Target, a Clostridiaceae transglycosylase or one domain of it: MKVICDNCKREFEMSQDKLKEKYLGAMYTEVCYECPYCNQKHLVCVMNTKCRKLKRRIKIKSLRKFKNTNDMDKVLADKDIDNIQKEFKKEMNRINGK

Starting binder, a nanobody: QVQLQESGGGLVQAGGSLRLSCAASGGTIRTYPLAWFRQAPGKAREFAAGIIDDGDYTDYEDSVKGRFTISRDNAKNTMYLQMNSLKPEDTAVYYCAALQNLIFPPFSPYLSEDYWGKGTQVTVSS

This is the structural model for those sequences.
Amino acid sequence: MKVICDNCKREFEMSQDKLKEKYLGAMYTEVCYECPYCNQKHLVCVMNTKCRKLKRRIKIKSLRKFKNTNDMDKVLADKDIDNIQKEFKKEMNRINGK
Amino acid sequence: QVQLQESGGGLVQAGGSLRLSCAASGGTIRTYPLAWFRQAPGKAREFAAGIIDDGDYTDYEDSVKGRFTISRDNAKNTMYLQMNSLKPEDTAVYYCAALQNLIFPPFSPYLSEDYWGKGTQVTVSS
């Protein structure tokens, strides 16, 4: 995804693997990225405990999907992962005022 | 894009040990579910071991439990597989992978991609 830094006005490619997570205390975690040119910090969202648990469930499901080689079980796992991701979006939007 | 490279494969006698490494470049693997797979000659690629976060959760295929240990070093952006008490049946090409992860909604509509290494050969002689 392309973004424009509102500090230095440069355009750059941003991907999810460049996001950083920082514990803020009180059960909240900040998700942010830094501009590669000027290092300006940009907030993406804040996660609560429910968000972190949902994120963990996706990771576990991603591993366990491959432990059984049955194609039907893989399709069901993909659907379950998609539902957890939708639940994450709902909770994230609720706590970030969306 | 994340790129993965395995190393540490080779020829070893049964009962021996090897340590495989998976180094990542082009991005961090810190937040990804990580796994080792293996593919024996004429067989499908199969799950061997997996790890999430800093080792909060690990999982192993039954045939390697107690002999293989998966680990990660986030400072080096690297994952490891310690393989002990090796058997001829462990002979395979071993692949590391960074598996699908949560997509934060500002970056939707796509799931993250899986990233795979090129593989490293492990041969266990009797």

The site spans the target helix from Lys55 to Lys67 and a largely hydrophobic patch around target Val31, Met47 and Phe88, bordered by Gln16. The nanobody's CDR1, CDR2 and framework lie against the helix, while CDR3 reaches the patch. Numbering is sequential along each chain. Every structure and outcome here is computed, and none is measured.

The first design has isoleucine in place of binder Ala35, which grazes target Leu63, and valine in place of CDR3 Ile103, which contacts target Gln16 and Gln85. This variant is predicted to bind about as tightly as the starting nanobody, which remains the current lead. Ile35 meets target Leu63 and Phe66, while Val103 hardly reaches the target, so a gain may offset a loss.

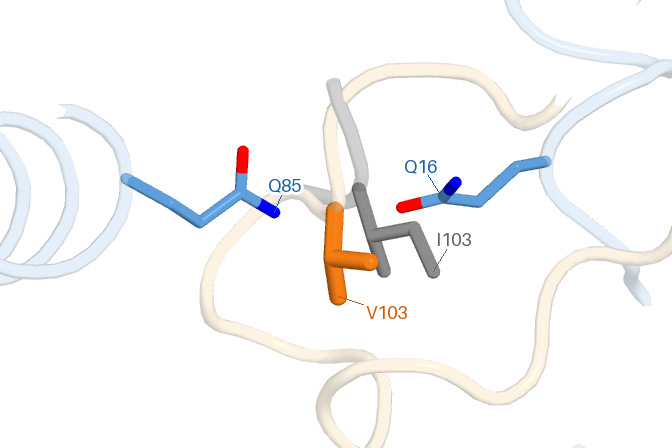
Valine in place of binder Ile103 near target Gln16 and Gln85, with the old side chain gray, the new one orange and target residues blue. The close-ups each come from a single predicted structure, whose polar contacts are dashed; some don't hold up in repeat predictions, and the text doesn't count them.

The next design has leucine in place of CDR2 Ile52, which lies against target Arg56, Lys59, Ile60 and Leu63, and glutamine in place of binder Ile103. After these edits, the modelled binder holds on about as tightly as the current lead. The pose shifts, with Leu52 keeping target Lys59 and Ile60, and Gln103 keeping target Gln16. Neither isoleucine appears essential.

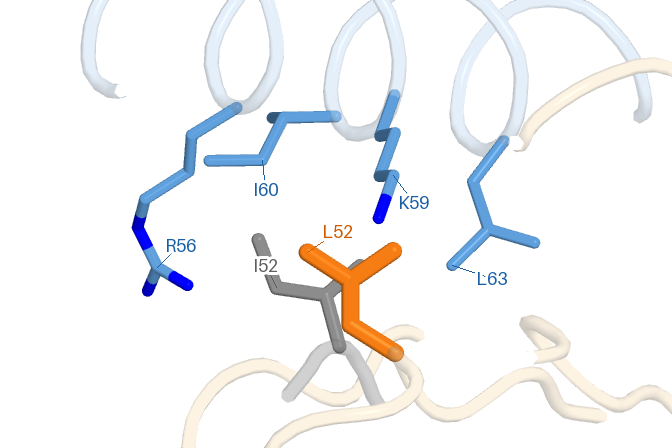
Leucine in place of binder Ile52, with target Arg56, Lys59, Ile60 and Leu63.

Another design combines tyrosine in place of binder Ile103 with phenylalanine in place of CDR3 Leu111, which only brushes target Gln85. This yields a binder predicted to grip about as firmly as the current lead. Tyr103 rests on target Gln85 and Phe111 finds no lasting partner, suggesting that little of the added aromatic surface is buried.

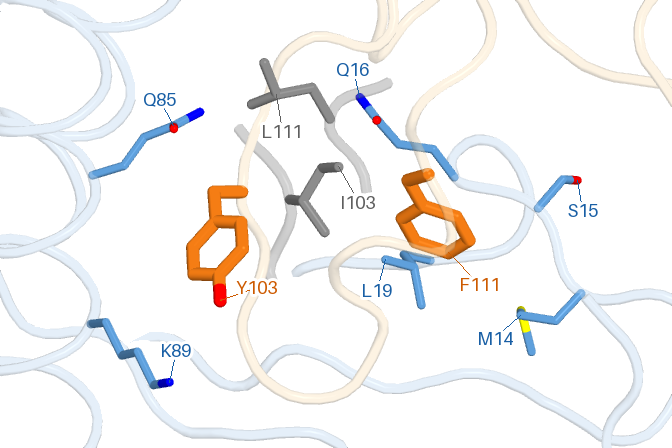
Tyrosine in place of binder Ile103 and phenylalanine in place of Leu111, with target Gln16, Leu19, Gln85 and Lys89.

Isoleucine in place of CDR3 Leu99 alters a side chain that touches target Leu63 and Phe66. The variant is expected to bind about as tightly as the current lead. Ile99 retains only Phe66, and a hydrogen bond to target Ser62 passes from binder Gln100 to Asn101. Either branched side chain seems adequate here.

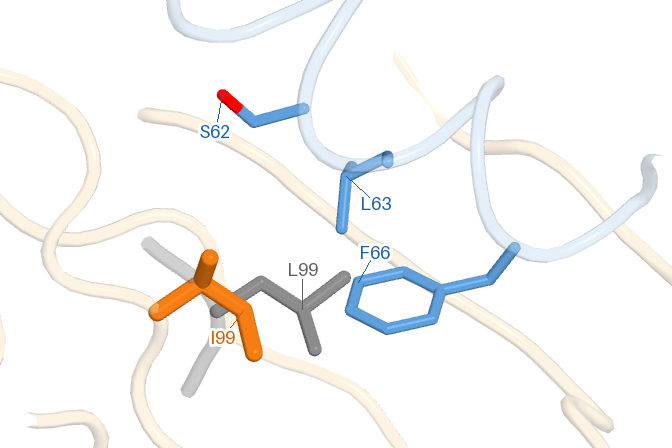
Isoleucine in place of binder Leu99, with target Ser62, Leu63 and Phe66.

In CDR1, arginine in place of Gly26, which skims target Asp17 and Lys18, accompanies tryptophan in place of Pro33, which sits against target Lys59 and Leu63. After these edits, the binder is predicted to hold on more loosely than the current lead. Arg26 makes no steady contact. Trp33 meets target Lys59 and Ser62, while binder Ile52 loses target Ile60 and Leu63. The bulky ring may disturb neighboring packing, though the edits are not separated.

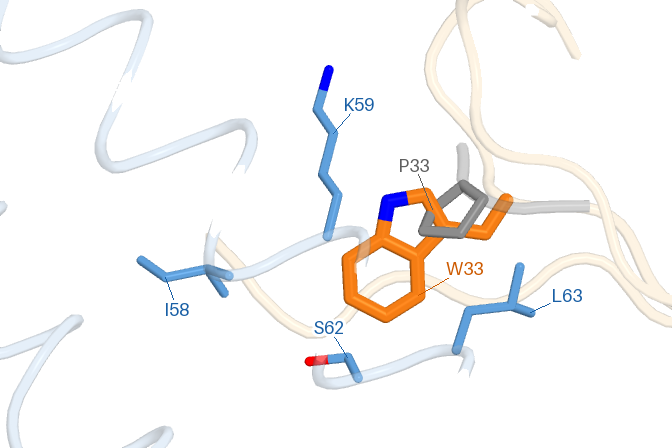
Tryptophan in place of binder Pro33, with target Ile58, Lys59, Ser62 and Leu63.

Leucine in place of CDR1 Gly27, marginally in contact with target Asp17, is paired with proline in place of binder Ile52, which rests on the helix. The pair yields a binder computed to grip less firmly than the current lead. The pose shifts, Leu27 has no stable partner, and Pro52 keeps target Lys59 and Leu63 but loses Arg56 and Ile60. Lost packing or altered backbone freedom in either loop could be responsible.

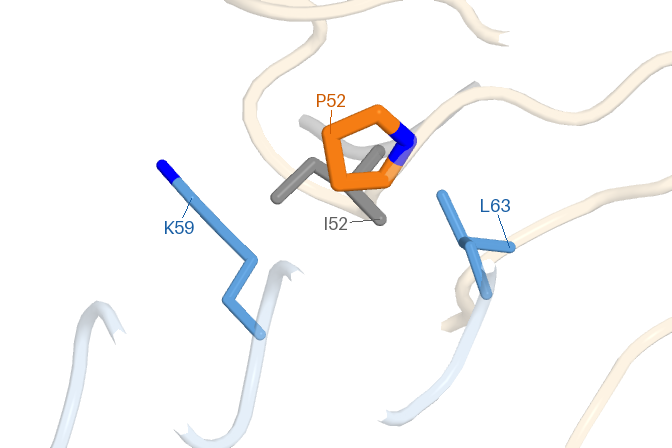
Proline in place of binder Ile52 near target Lys59 and Leu63, with the old binder overlaid on the new pose.

Asparagine in place of binder Pro33, beside target Lys59 and Leu63, is the sole edit in the next design. This variant is predicted to bind more tightly than the current lead and replaces it. Asn33 keeps both contacts and adds a hydrogen bond to the backbone of target Lys59. A compact amide probably suits this spot because it can donate a hydrogen bond, which proline cannot, without the bulk of tryptophan.

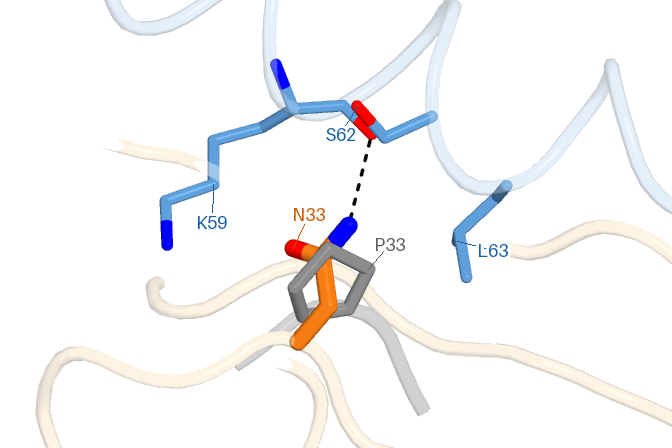
Asparagine in place of binder Pro33, with target Lys59, Ser62 and Leu63.

With Asn33 carried forward, the binder receives alanine in place of CDR2 Ile51, which grazes target Leu63, and glutamate in place of Leu111, which now lies against target Gln16. After these edits, it is expected to hold on about as tightly as the current lead, and neither is kept. Ala51 and Glu111 only brush target Leu63 and Met1, respectively, so both positions seem peripheral.

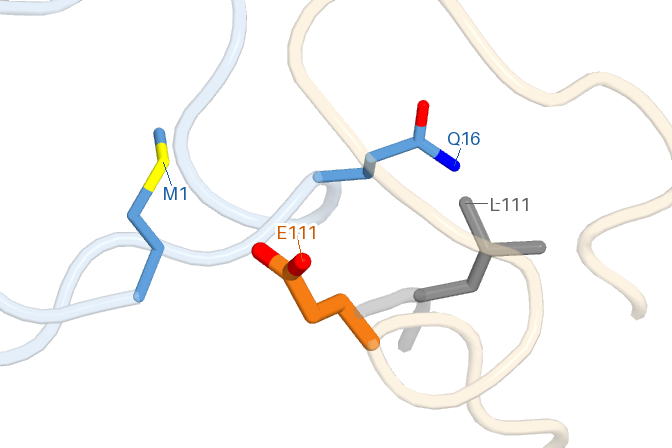
Glutamate in place of binder Leu111, with target Met1 and Gln16.

Proline in place of CDR3 Leu102 changes a residue that contacts target Lys55, Ile58, Lys59 and Phe88 and forms a backbone hydrogen bond to target Gln16. The edit yields a binder predicted to grip about as firmly as the current lead, which stands. Pro102 touches target Ile58 and Gln85. Gains elsewhere, including a salt bridge from binder Asp59 to target Arg64, may compensate for the lost contacts.

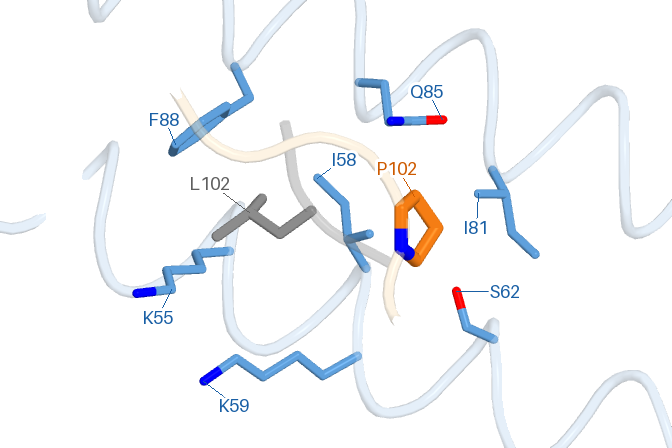
Proline in place of binder Leu102, with target Lys55, Ile58, Lys59, Gln85 and Phe88.

The following design has threonine in place of binder Ile52, which touches target Lys59, Ile60 and Leu63, and proline in place of CDR3 Phe104. That phenylalanine lies against target Leu19, Val31, Met47 and Phe88, with a backbone hydrogen bond to target Gln16. The variant is predicted to bind more tightly than the current lead, and both edits are carried forward.

The pose shifts. Thr52 keeps target Lys59 and Ile60, Pro104 settles against target Gln85, Phe88 and Lys89, and binder Phe107 now covers the hydrophobic patch. Binder Thr31 gains target Gln16 and Asp17, and binder Asn33 adds a hydrogen bond to target Ser62. Proline may favor a better-fitting CDR3 shape, but this design cannot divide the credit between its edits.

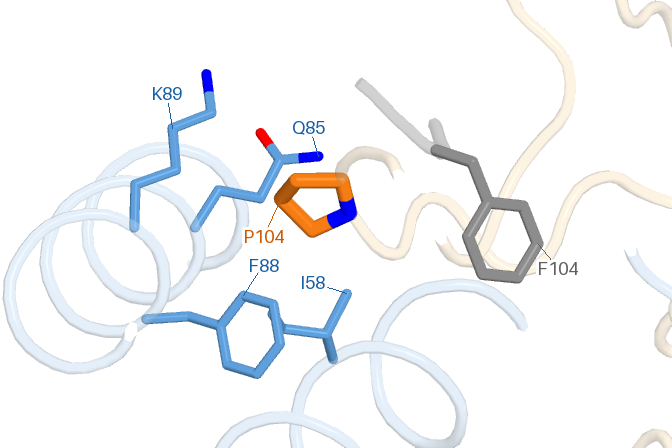
Proline in place of binder Phe104 near target Ile58, Gln85, Phe88 and Lys89, with the old binder overlaid on the new pose.

Serine in place of CDR1 Thr28, which touches target Asp17, comes with phenylalanine in place of binder Pro104, which rests on target Gln85, Phe88 and Lys89. After these edits, the modelled binder holds on more loosely than the current lead. Ser28 scarcely reaches target Asp17, Phe104 returns to the patch in a shifted pose, and binder Asn33 loses its bond to target Ser62. Undoing the new arrangement is a plausible cause, although serine may contribute.

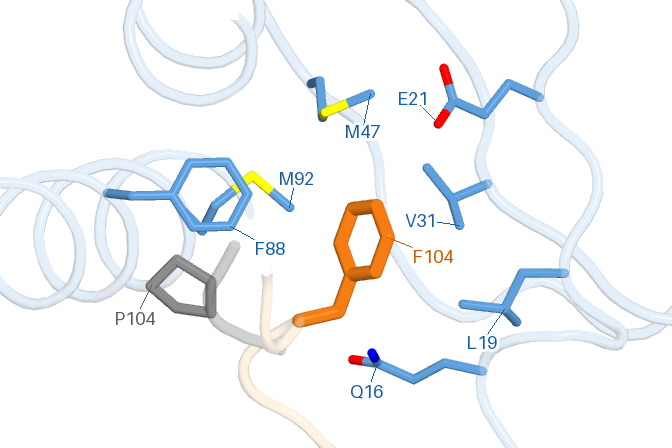
Phenylalanine in place of binder Pro104 near target Leu19, Val31, Met47 and Phe88, with the old binder overlaid on the new pose.

Tryptophan in place of CDR2 Asp59 alters a residue that forms salt bridges with target Arg64 and Lys67. The edit yields a binder predicted to grip far less firmly than the current lead. Trp59 lies against both residues but cannot pair with their charges, and binder Phe47 also loses target Lys67. This basic end of the helix appears to need a negative charge more than added surface.

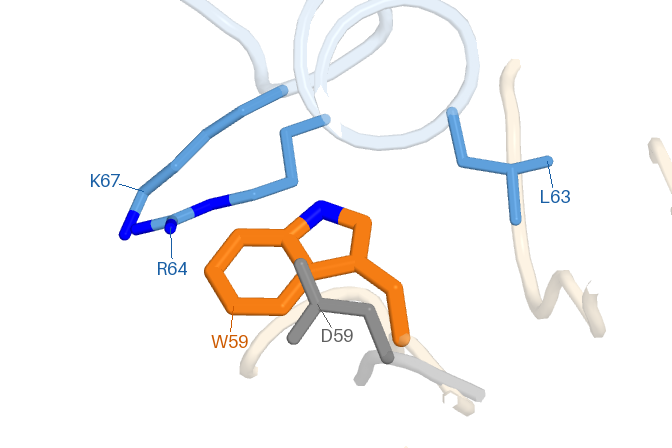
Tryptophan in place of binder Asp59, with target Leu63, Arg64 and Lys67.

Lysine in place of binder Leu99, which contacts target Phe66, is combined with phenylalanine in place of binder Pro104. This variant is computed to bind less tightly than the current lead. Lys99 still touches target Phe66, while Phe104 occupies the patch, the pose shifts, and binder Thr31 and Asn33 lose target Gln16 and Ser62, respectively. These recurring losses point toward position 104, though a positive charge near the basic helix could also hurt.

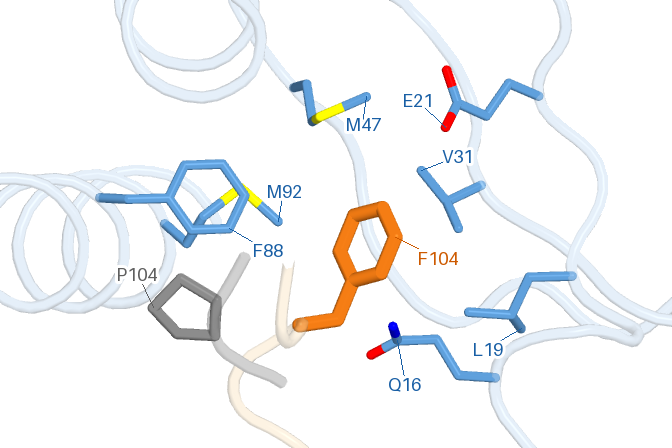
Phenylalanine in place of binder Pro104 near target Gln16, Val31, Met47 and Met92, with the old binder overlaid on the new pose.

Another design puts glutamate in place of both Gln100 and Pro106 in CDR3. The former grazes target Ser62, while the latter touches target Val44 and hydrogen-bonds through its backbone to target Gln16. After these edits, the binder is predicted to hold on more loosely than the current lead. The pose shifts, leaving Glu100 only fleetingly on target Gln16 and Glu106 on target Val44 and Cys45. Neither finds a salt bridge, and losing proline may also loosen the loop.

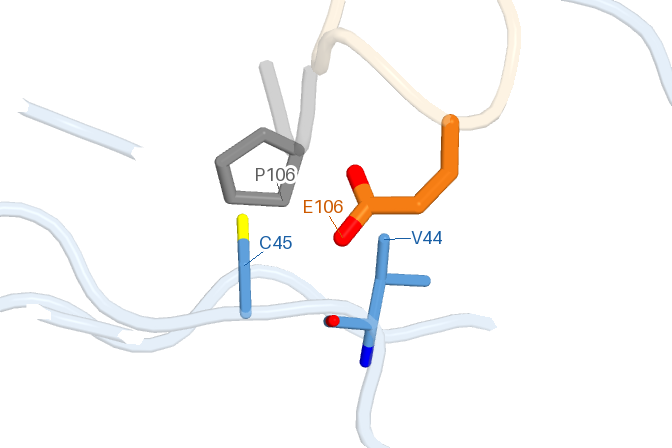
Glutamate in place of binder Pro106 near target Val44 and Cys45, with the old binder overlaid on the new pose.

Phenylalanine in place of binder Pro104 is next paired with tyrosine in place of binder Phe107, which covers target Val31, Met47, Lys55 and Phe88. This yields a binder expected to grip less firmly than the current lead. In a shifted pose, Phe104 takes the patch and Tyr107 lies against target Met1, Ser15, Gln16 and Leu19. The two rings may compete for one surface, and the hydroxyl's own effect is unresolved.

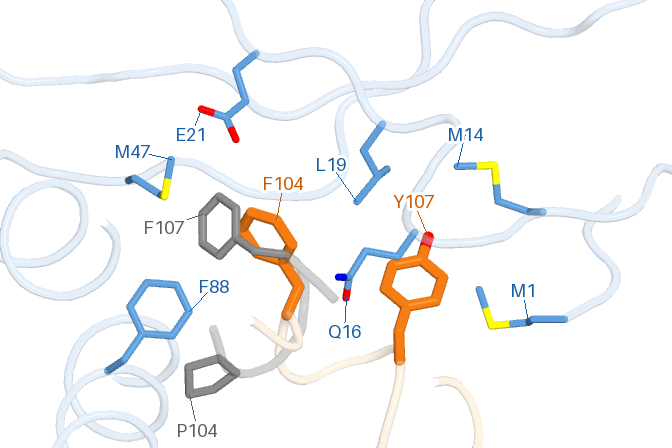
Phenylalanine in place of binder Pro104 and tyrosine in place of Phe107 near target Met1, Gln16, Leu19 and Met47, with the old binder overlaid on the new pose.

Glutamate in place of binder Phe107 changes that same patch-covering residue alone. The variant is predicted to bind less tightly than the current lead. Glu107 leaves the patch and forms a salt bridge with target Lys98, which apparently does not repay the lost hydrophobic packing.

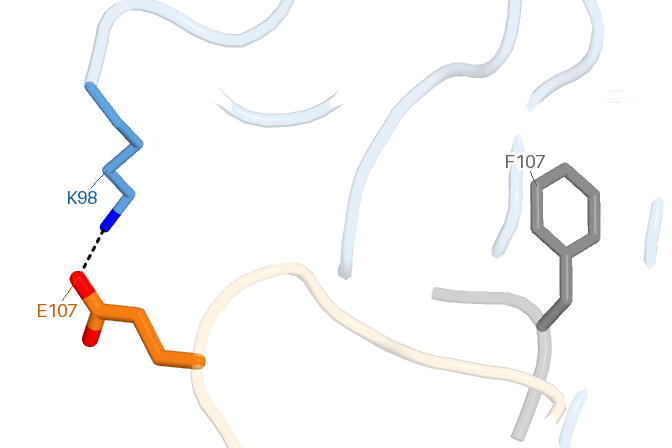
Glutamate in place of binder Phe107, with target Lys98.

The best design overall has asparagine in place of Pro33, threonine in place of Ile52 and proline in place of Phe104. It is predicted to bind far more tightly than the starting nanobody, and its interface is modelled with confidence.

Final binder: QVQLQESGGGLVQAGGSLRLSCAASGGTIRTYNLAWFRQAPGKAREFAAGITDDGDYTDYEDSVKGRFTISRDNAKNTMYLQMNSLKPEDTAVYYCAALQNLIPPPFSPYLSEDYWGKGTQVTVSS

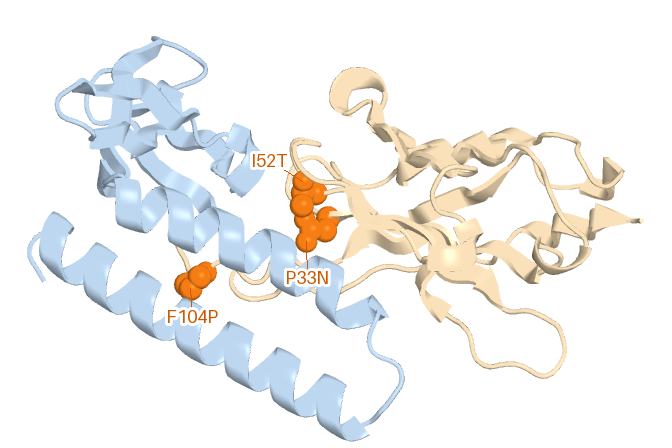
The final complex, with the target pale blue, the binder pale orange and side chains that differ from the start as orange spheres.

The predictions favor a binder that meets the target's basic helix with acidic side chains. Binder Asp59, paired with target Arg64 and Lys67, has the clearest support, and binder Asp53, Asp54 and Asp56 add salt bridges around target Arg56 and Lys59. Binder position 33 favors a compact hydrogen-bonding residue, asparagine, while position 52 accommodates threonine, isoleucine or leucine against target Ile60. Binder Phe37, Phe47 and Leu99 supply nonpolar contact with target Phe66.

In CDR3, the favored arrangement has Phe107 on the hydrophobic patch, Pro104 against target Phe88 and Pro106 against target Val44. Every design restoring binder Phe104 has weaker predicted binding, although each carries a second edit. The predictions argue most directly against trading the charge of binder Asp59 for aromatic bulk, or the ring of Phe107 for an acid. With less certainty, because they come from paired edits, they also disfavor tryptophan at binder position 33, proline at 52 and glutamates at 100 and 106.